Scientist: What surface of the target does this antibody Fv cover?

Colleague: A patch of Arabidopsis thaliana Glutaredoxin-C1 made of a loop, the helix that follows it and parts of neighbouring helices. Every structure and outcome here is a computational prediction, not an assay measurement.

Scientist: The target sequence is: MGSMFSGNRMSKEEMEVVVNKAKEIVSAYPVVVFSKTYCGYCQRVKQLLTQLGATFKVLELDEMSDGGEIQSALSEWTGQTTVPNVFIKGNHIGGCDRVMETNKQGKLVPLLTEAGAIADNSSQL

The starting antibody, numbered sequentially along each chain, is: VH: EVQLQQSGAELVKPGASVKISCKASGYTFTSYAINWVKQSRGKSLEWIGYILPSNGYTNYNQRFKGKATLTVDKSSSTAYIQLNSLTSEDSAVYYCARLNKNLGFGFDYWGQGTSVTVSS VL: DIVMTQTTSSLSASLGDRVTISCRASQDVYEFLNWYQQKPDGTVKLLLYYTNKLASGVPSRFSGSGSGTDYSLTISNLEPEDIATYYCQQGIDESYTFGGGTKLEIK

Computed backbone of the complex, before any changes:
Amino acid sequence: MGSMFSGNRMSKEEMEVVVNKAKEIVSAYPVVVFSKTYCGYCQRVKQLLTQLGATFKVLELDEMSDGGEIQSALSEWTGQTTVPNVFIKGNHIGGCDRVMETNKQGKLVPLLTEAGAIADNSSQL
Amino acid sequence: EVQLQQSGAELVKPGASVKISCKASGYTFTSYAINWVKQSRGKSLEWIGYILPSNGYTNYNQRFKGKATLTVDKSSSTAYIQLNSLTSEDSAVYYCARLNKNLGFGFDYWGQGTSVTVSS
Amino acid sequence: DIVMTQTTSSLSASLGDRVTISCRASQDVYEFLNWYQQKPDGTVKLLLYYTNKLASGVPSRFSGSGSGTDYSLTISNLEPEDIATYYCQQGIDESYTFGGGTKLEIK
Repeated sequence: MGSMFSGNRMSKEEMEVVVNKAKEIVSAYPVVVFSKTYCGYCQRVKQLLTQLGATFKVLELDEMSDGGEIQSALSEWTGQTTVPNVFIKGNHIGGCDRVMETNKQGKLVPLLTEAGAIADNSSQL
Repeated sequence: EVQLQQSGAELVKPGASVKISCKASGYTFTSYAINWVKQSRGKSLEWIGYILPSNGYTNYNQRFKGKATLTVDKSSSTAYIQLNSLTSEDSAVYYCARLNKNLGFGFDYWGQGTSVTVSS
Repeated sequence: DIVMTQTTSSLSASLGDRVTISCRASQDVYEFLNWYQQKPDGTVKLLLYYTNKLASGVPSRFSGSGSGTDYSLTISNLEPEDIATYYCQQGIDESYTFGGGTKLEIK
């Protein structure tokens, strides 16, 4: 499929291929953050995950030749058009506000621990 | 020292196009996004878009899609904005600015501005 | 777009005064809030980034504070070169929205 520079619309078959690529990416790592290098929300999410001691995979869509296609596929698959687009153990968590809210509710560290992204601190006591 | 040097003022007719240059020096051109910002007379600053010189990736404010086209020439460390189908509403000062993701996503260096006046 | 509001469009102060300029965001910007000085000749420079960090070469009489949606720039010991328009700008999303500006005049 063509370059990201012109913004060409994908066919149904091309979209299905890219959606499957996105699904493979999120299943390959405990945590995946689809990101852009000049997105402040993306930086805020990465800062939080780093502060929590999490291991996570970042895909900077603005540095990838197929980044725009991947972002379109994520929108088709999840309904979320924006970055950051965060997955934990293959499950769609959401954007920055959703991740911050999940953390505020005390639910983020357990999800990260269950995914194997951070050590299970509750078992050490 | 980081400098962004813009081309000179433009006086143009409605319907014309202009191309403004922004020559960067004093840093690695491909390591930072170049942004363009519009300021109409007596008004605030309005972000137009950015371009990544390393790979040509662009991100535009939706209000400027079709109006503005951002390009770079890596060999001369120069960024460009082309403004098409000019109307009096496009009369403004246009700045280039370097976006620094390590400084709160602030614009840490600015060009001197280029005045565009659209009149018949 | 995130709307950035500076309700004071201009203010007058005396040399040596302490001046505070306010900026409100329409939503939480997570301290990604930057401040700029635009001189009367049109030159623009970054003053503060990430709410309270001084940009290179900016005098310590400039300071910033805030969180959530409410932010401020403070200039202590006002000097003649501080005649300018001051803009806030959010860096949290890729709209990079600026406030309307606050013009500072020395009386």

How does heavy p.Lys101Gln + light p.Asp28Phe + light p.Phe32His fare?

Colleague: It ranks worse than the start. In CDR-H3, Gln101 meets target Tyr38 as lysine does. In CDR-L1, Phe28 adds a backbone hydrogen bond to target Tyr41, while His32 trades packing against target Gln43 and Arg44 for a hydrogen bond to Gln43. No single mutation can be blamed.

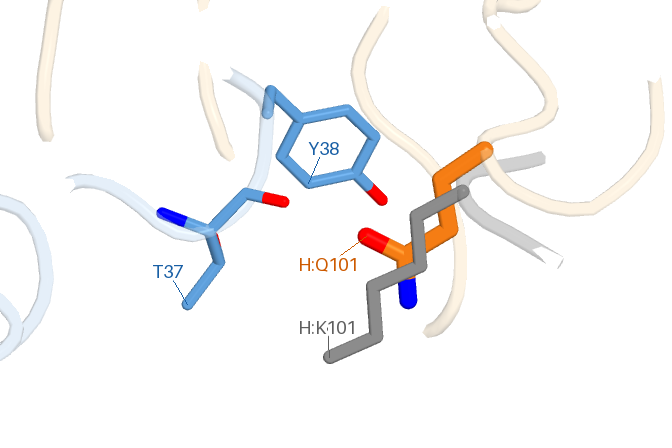
Heavy p.Lys101Gln near target Thr37 and Tyr38, with the old side chain gray, the new one orange and target residues blue. The close-ups each come from a single predicted structure, whose polar contacts are dashed; the description keeps to bonds found in a majority of the models.

Scientist: What about light p.Tyr30Glu, in CDR-L1?

Colleague: This mutant ranks worse. The tyrosine lies against target Tyr41, Arg44 and Met100 and hydrogen-bonds to Asp97. Glutamate engages only Arg44, through a salt bridge and a backbone hydrogen bond. Charge pairing apparently cannot replace the ring's broad coverage.

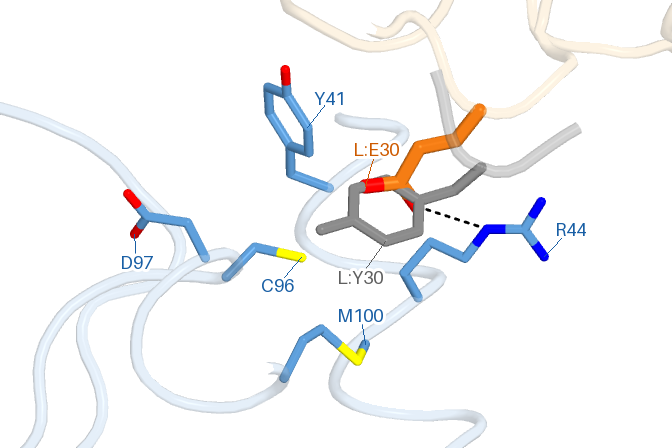
Light p.Tyr30Glu with target Tyr41, Arg44, Asp97 and Met100.

Scientist: And heavy p.Tyr57Phe + light p.Glu94Tyr + light p.Tyr96Phe?

Colleague: It ranks far worse, and the antibody cannot be placed reliably. The mutations remove the groups through which heavy Tyr57 and light Glu94 engage target Lys36, and light Tyr96 bonds to the target Tyr38 backbone. Losing these polar anchors together may be the cause.

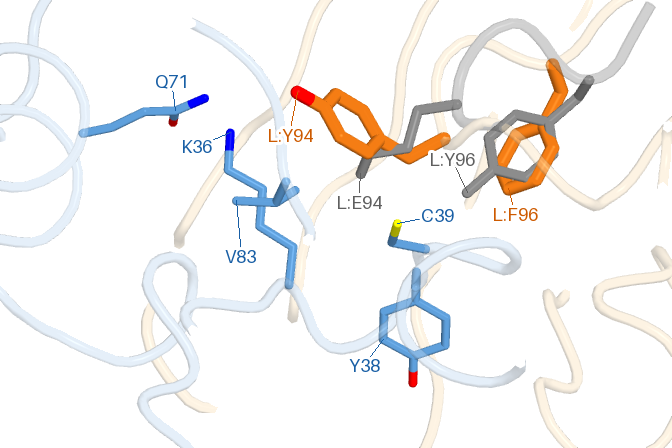
Light p.Glu94Tyr + light p.Tyr96Phe near target Lys36, Tyr38 and Cys39.

Scientist: How does light p.Ile92Leu do, in CDR-L3?

Colleague: It ranks worse. Leucine keeps the backbone hydrogen bonds and packing with target Gly40 and Tyr41, but light Tyr30 loses contact with target Tyr41 and Met100. Moving the side chain's branch point may disturb that neighbour.

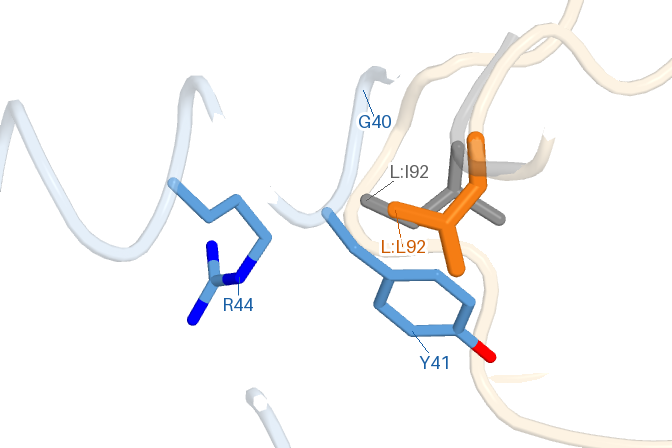
Light p.Ile92Leu beside target Gly40, Tyr41 and Arg44.

Scientist: What does heavy p.Tyr32Phe do, in CDR-H1?

Colleague: The ranking stays about the same, so tyrosine remains. Either ring only grazes target Tyr38, suggesting that the hydroxyl contributes little.

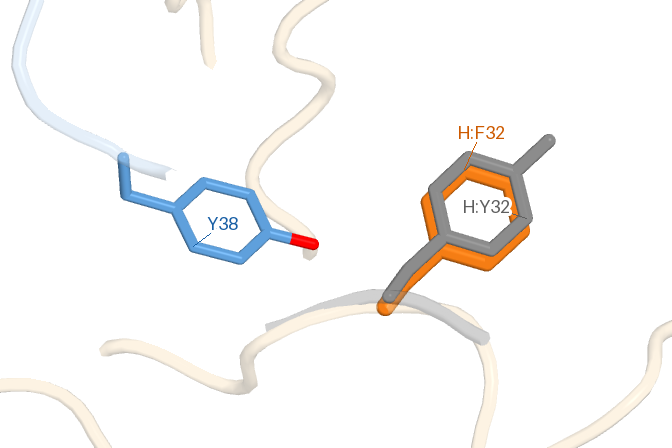
Heavy p.Tyr32Phe with target Tyr38.

Scientist: And light p.Phe32Thr?

Colleague: It ranks about level and is not kept. Phenylalanine rests against target Gln43 and Arg44, whereas the smaller threonine has no consistent partner. The contacts don't explain why that loss is tolerated.

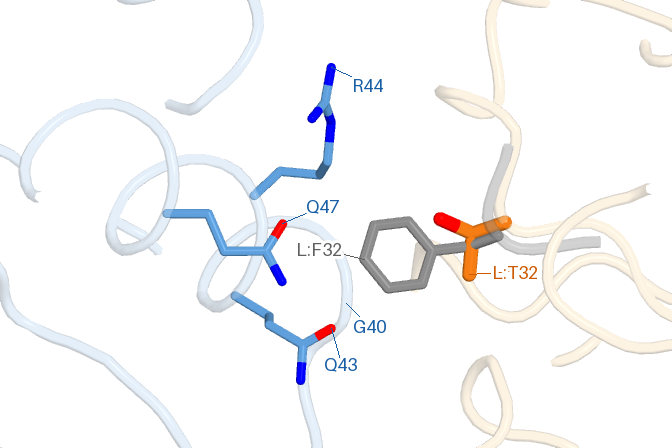
Light p.Phe32Thr near target Gly40, Gln43, Arg44 and Gln47.

Scientist: What about light p.Gly91Val, in CDR-L3?

Colleague: It ranks better and becomes the best design so far. Like glycine, valine only brushes target Gly40. However, light Phe32 gains contact with Gly40, while light Tyr30 loses target Met100. The benefit may be indirect, with the added bulk adjusting nearby loops.

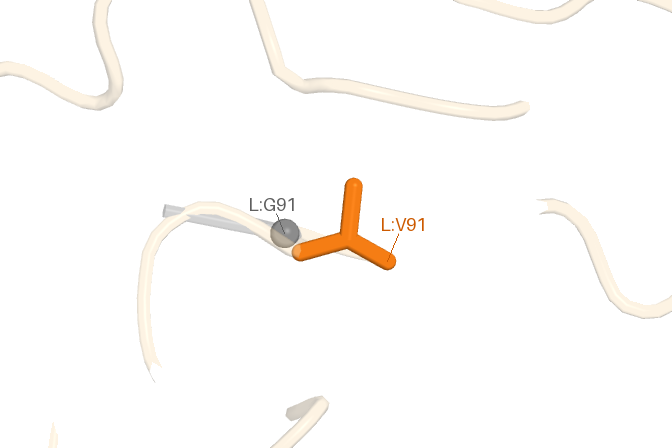
Light p.Gly91Val, with no target residue close enough to draw.

Scientist: On that background, how is heavy p.Asn55His, in CDR-H2?

Colleague: The mutant ranks worse. Asparagine hydrogen-bonds to the backbone of target Asp62, whereas histidine leans against Glu63. The small amide probably fits that backbone better than a ring does.

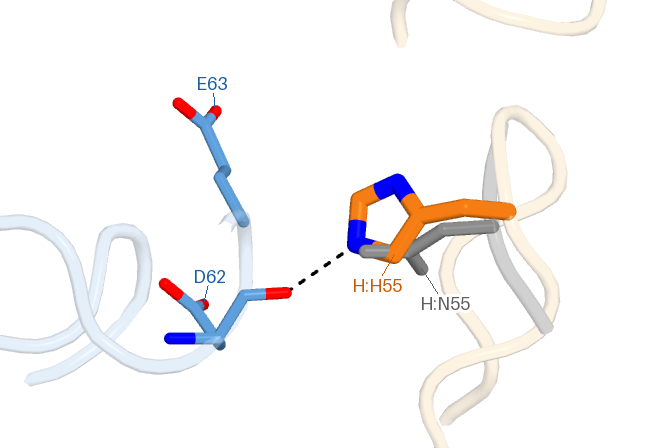
Heavy p.Asn55His beside target Asp62 and Glu63.

Scientist: And light p.Ile92Leu + light p.Asp93Lys + light p.Tyr96His?

Colleague: Together they rank far worse. These CDR-L3 positions keep their target partners: Gly40 and Tyr41 for Leu92, Tyr41 for Lys93, and the Tyr38 backbone for His96. Elsewhere, heavy Phe105 loses target Gly40 and Gln43, and light Tyr30 loses Tyr41. That last loss also accompanies Leu92 alone, so leucine may account for part of the drop.

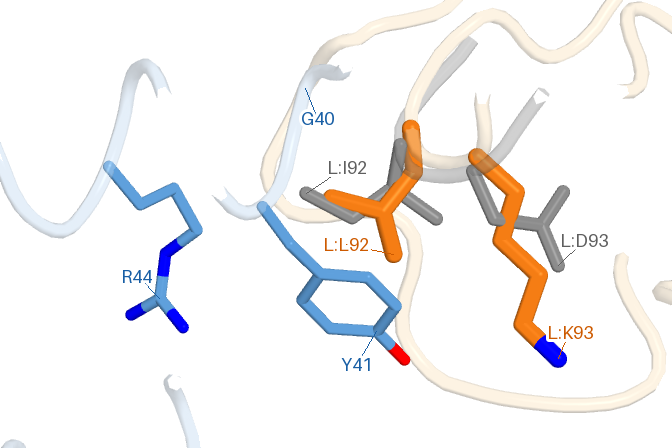
Light p.Ile92Leu + light p.Asp93Lys with target Gly40, Tyr41 and Arg44.

Scientist: What comes of heavy p.Ala33Met + heavy p.Leu52Trp + light p.Tyr96Leu?

Colleague: That combination ranks far worse. Heavy Trp52 gives up target Tyr38, reaches Thr37 and Glu63, and hydrogen-bonds to Asp62. Heavy Met33 and light Leu96 touch Tyr38 but lack their predecessors' hydrogen bonds to it, and heavy Asn55 loses its bond too. Although new bonds form elsewhere, the larger heavy-chain residues may distort the pocket around Tyr38.

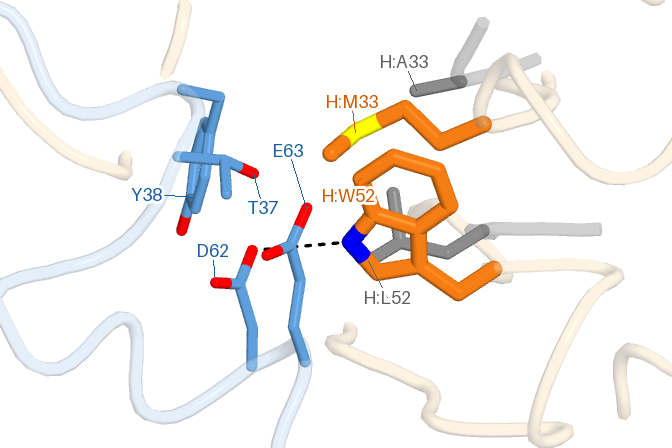
Heavy p.Leu52Trp + heavy p.Ala33Met near target Thr37, Tyr38, Asp62 and Glu63.

Scientist: How does heavy p.Phe105Met fare, in CDR-H3?

Colleague: It ranks better and is carried forward. Phenylalanine covers target Tyr38, Cys39, Gly40 and Gln43. Methionine retains only Tyr38 and Gln43, but heavy Lys101 gains a backbone hydrogen bond to Gln43. A flexible hydrophobic side chain may let the loop settle more favorably.

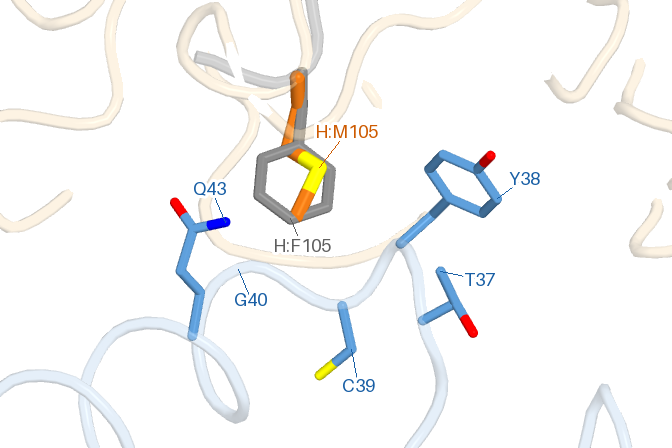
Heavy p.Phe105Met with target Tyr38, Cys39, Gly40 and Gln43.

Scientist: And heavy p.Tyr50Leu + heavy p.Leu99Ile + light p.Val91Gly?

Colleague: This mutant ranks better, becoming the best design so far. In CDR-H2, Leu50 largely withdraws from target Tyr38, which the tyrosine contacts, while Ile99 in CDR-H3 stays against it. Light position 91 returns to glycine, still skimming target Gly40, and heavy Met105 now reaches Gly40. Repacking around Tyr38 may help, but the mutations' effects are entangled.

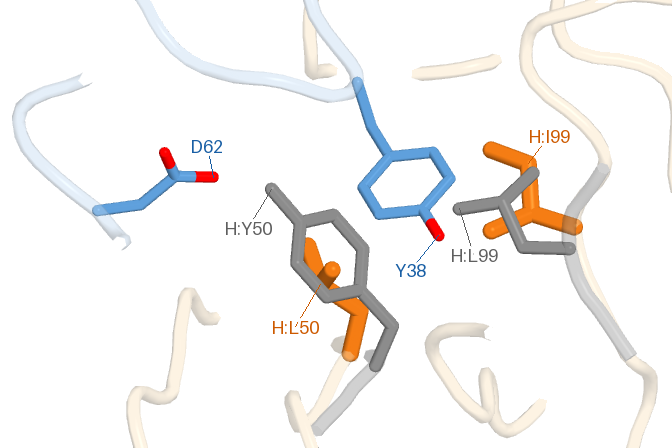
Heavy p.Leu99Ile + heavy p.Tyr50Leu near target Tyr38 and Asp62.

Scientist: What about light p.Phe32Val?

Colleague: It ranks worse. Valine maintains none of the ring's contacts with target Gly40, Gln43 and Arg44. Since threonine is tolerated in the starting design, the ring's value may depend on the background, where it now also covers Gly40, or on what replaces it.

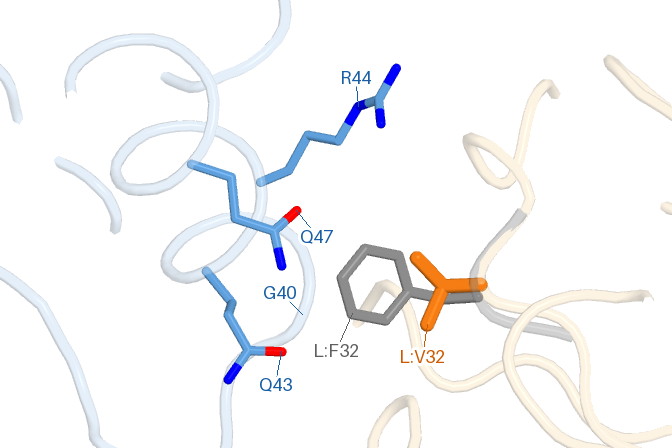
Light p.Phe32Val beside target Gly40, Gln43, Arg44 and Gln47.

Scientist: How does the reversion heavy p.Ile99Leu do?

Colleague: Its rank is essentially unchanged, and isoleucine stays. Both isomers contact target Tyr38, which with leucine gains heavy Leu50 and Tyr57 as partners but loses heavy Ala33 and Leu52. Isoleucine is therefore unlikely to explain the earlier gain alone.

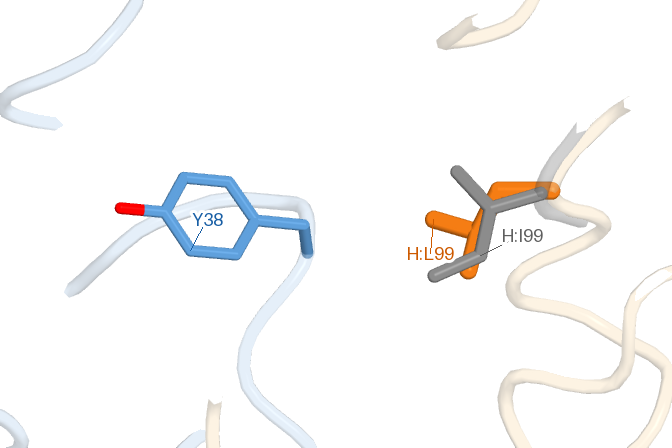
Heavy p.Ile99Leu with target Tyr38.

Scientist: And light p.Tyr96Trp?

Colleague: That one ranks worse. Tryptophan lies against target Tyr38 but lacks tyrosine's hydrogen bond to its backbone. A well-placed donor seems to matter more here than a larger ring.

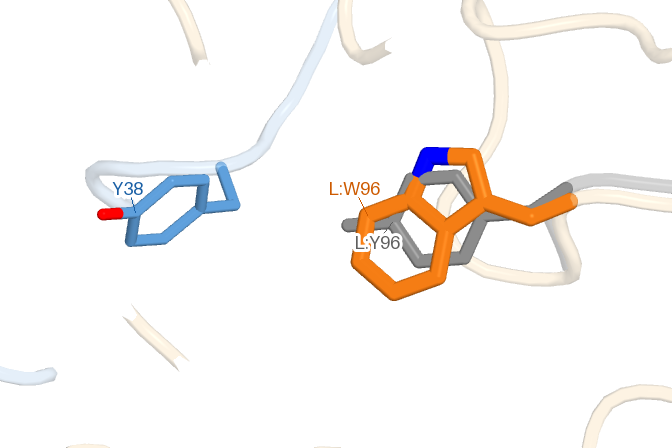
Light p.Tyr96Trp beside target Tyr38.

Scientist: What happens with heavy p.Tyr32Asp + heavy p.Tyr57Ile + light p.Tyr30Phe?

Colleague: They rank far worse. Heavy Asp32 remains peripheral. Heavy Ile57 keeps target Asp62 and adds Glu63 and Met64, but loses the hydrogen bond to Lys36, while heavy Leu52 and Asn55 release Asp62. Light Phe30 no longer reaches target Met100. Disruption of CDR-H2 is a plausible cause, though it isn't isolated.

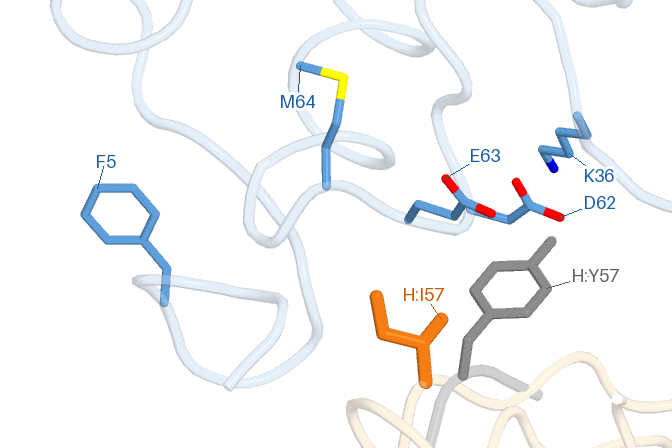
Heavy p.Tyr57Ile near target Lys36, Asp62, Glu63 and Met64.

Scientist: And heavy p.Tyr32His?

Colleague: It ranks about the same and is not adopted. Histidine, like tyrosine, hardly reaches target Tyr38. Light Tyr30 gains a hydrogen bond to target Asp97 and light Glu94 a salt bridge with target Lys36, without evident benefit.

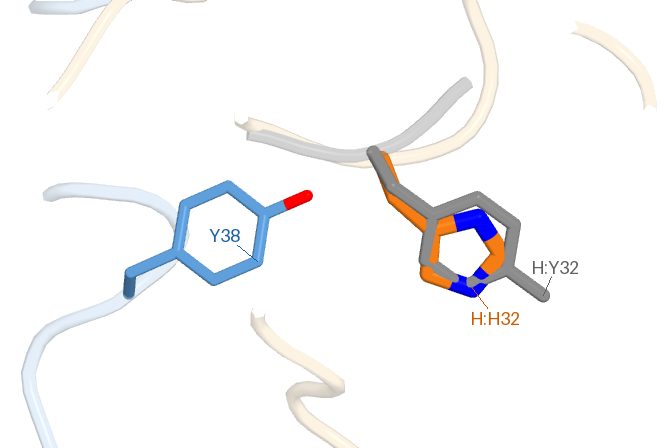
Heavy p.Tyr32His with target Tyr38.

Scientist: Which design is best overall?

Colleague: The one carrying heavy p.Tyr50Leu + heavy p.Leu99Ile + heavy p.Phe105Met, with the original light chain. It ranks far better than the start, and its interface is predicted confidently.

Its sequence is: VH: EVQLQQSGAELVKPGASVKISCKASGYTFTSYAINWVKQSRGKSLEWIGLILPSNGYTNYNQRFKGKATLTVDKSSSTAYIQLNSLTSEDSAVYYCARINKNLGMGFDYWGQGTSVTVSS VL: DIVMTQTTSSLSASLGDRVTISCRASQDVYEFLNWYQQKPDGTVKLLLYYTNKLASGVPSRFSGSGSGTDYSLTISNLEPEDIATYYCQQGIDESYTFGGGTKLEIK

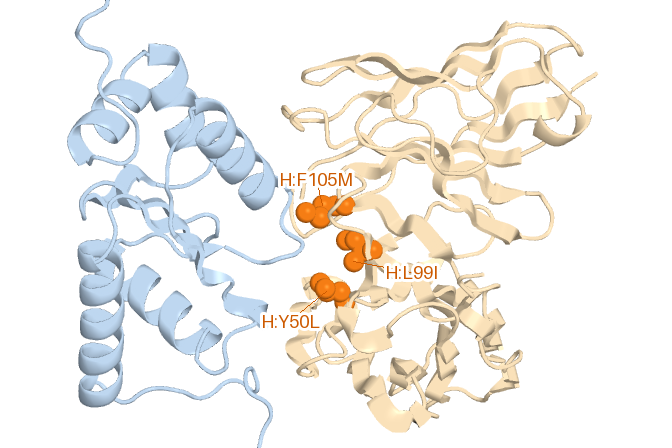
The final complex, with the target pale blue, the binder pale orange and side chains that differ from the start as orange spheres.

Scientist: So what does this target want from a binder?

Colleague: The predictions favor surrounding target Tyr38 with heavy Ala33, Leu52, Lys101, isoleucine or leucine at 99, and flexible methionine at 105, while light Tyr96 hydrogen-bonds to its backbone. Along the adjoining helix, they favor light Ile92 against target Gly40 and Tyr41, a broad tyrosine at light 30 and, in the final background, phenylalanine over valine at light 32. Heavy Asn55 and Tyr57 supply hydrogen bonds to target Asp62 and Lys36, respectively, whereas heavy 32 tolerates other rings.

They disfavor glutamate at light 30, leucine at light 92, and larger rings that sacrifice hydrogen bonds at heavy 55 or light 96. Combinations that strip polar anchors or add bulk around target Tyr38 also fare poorly, even when new contacts appear.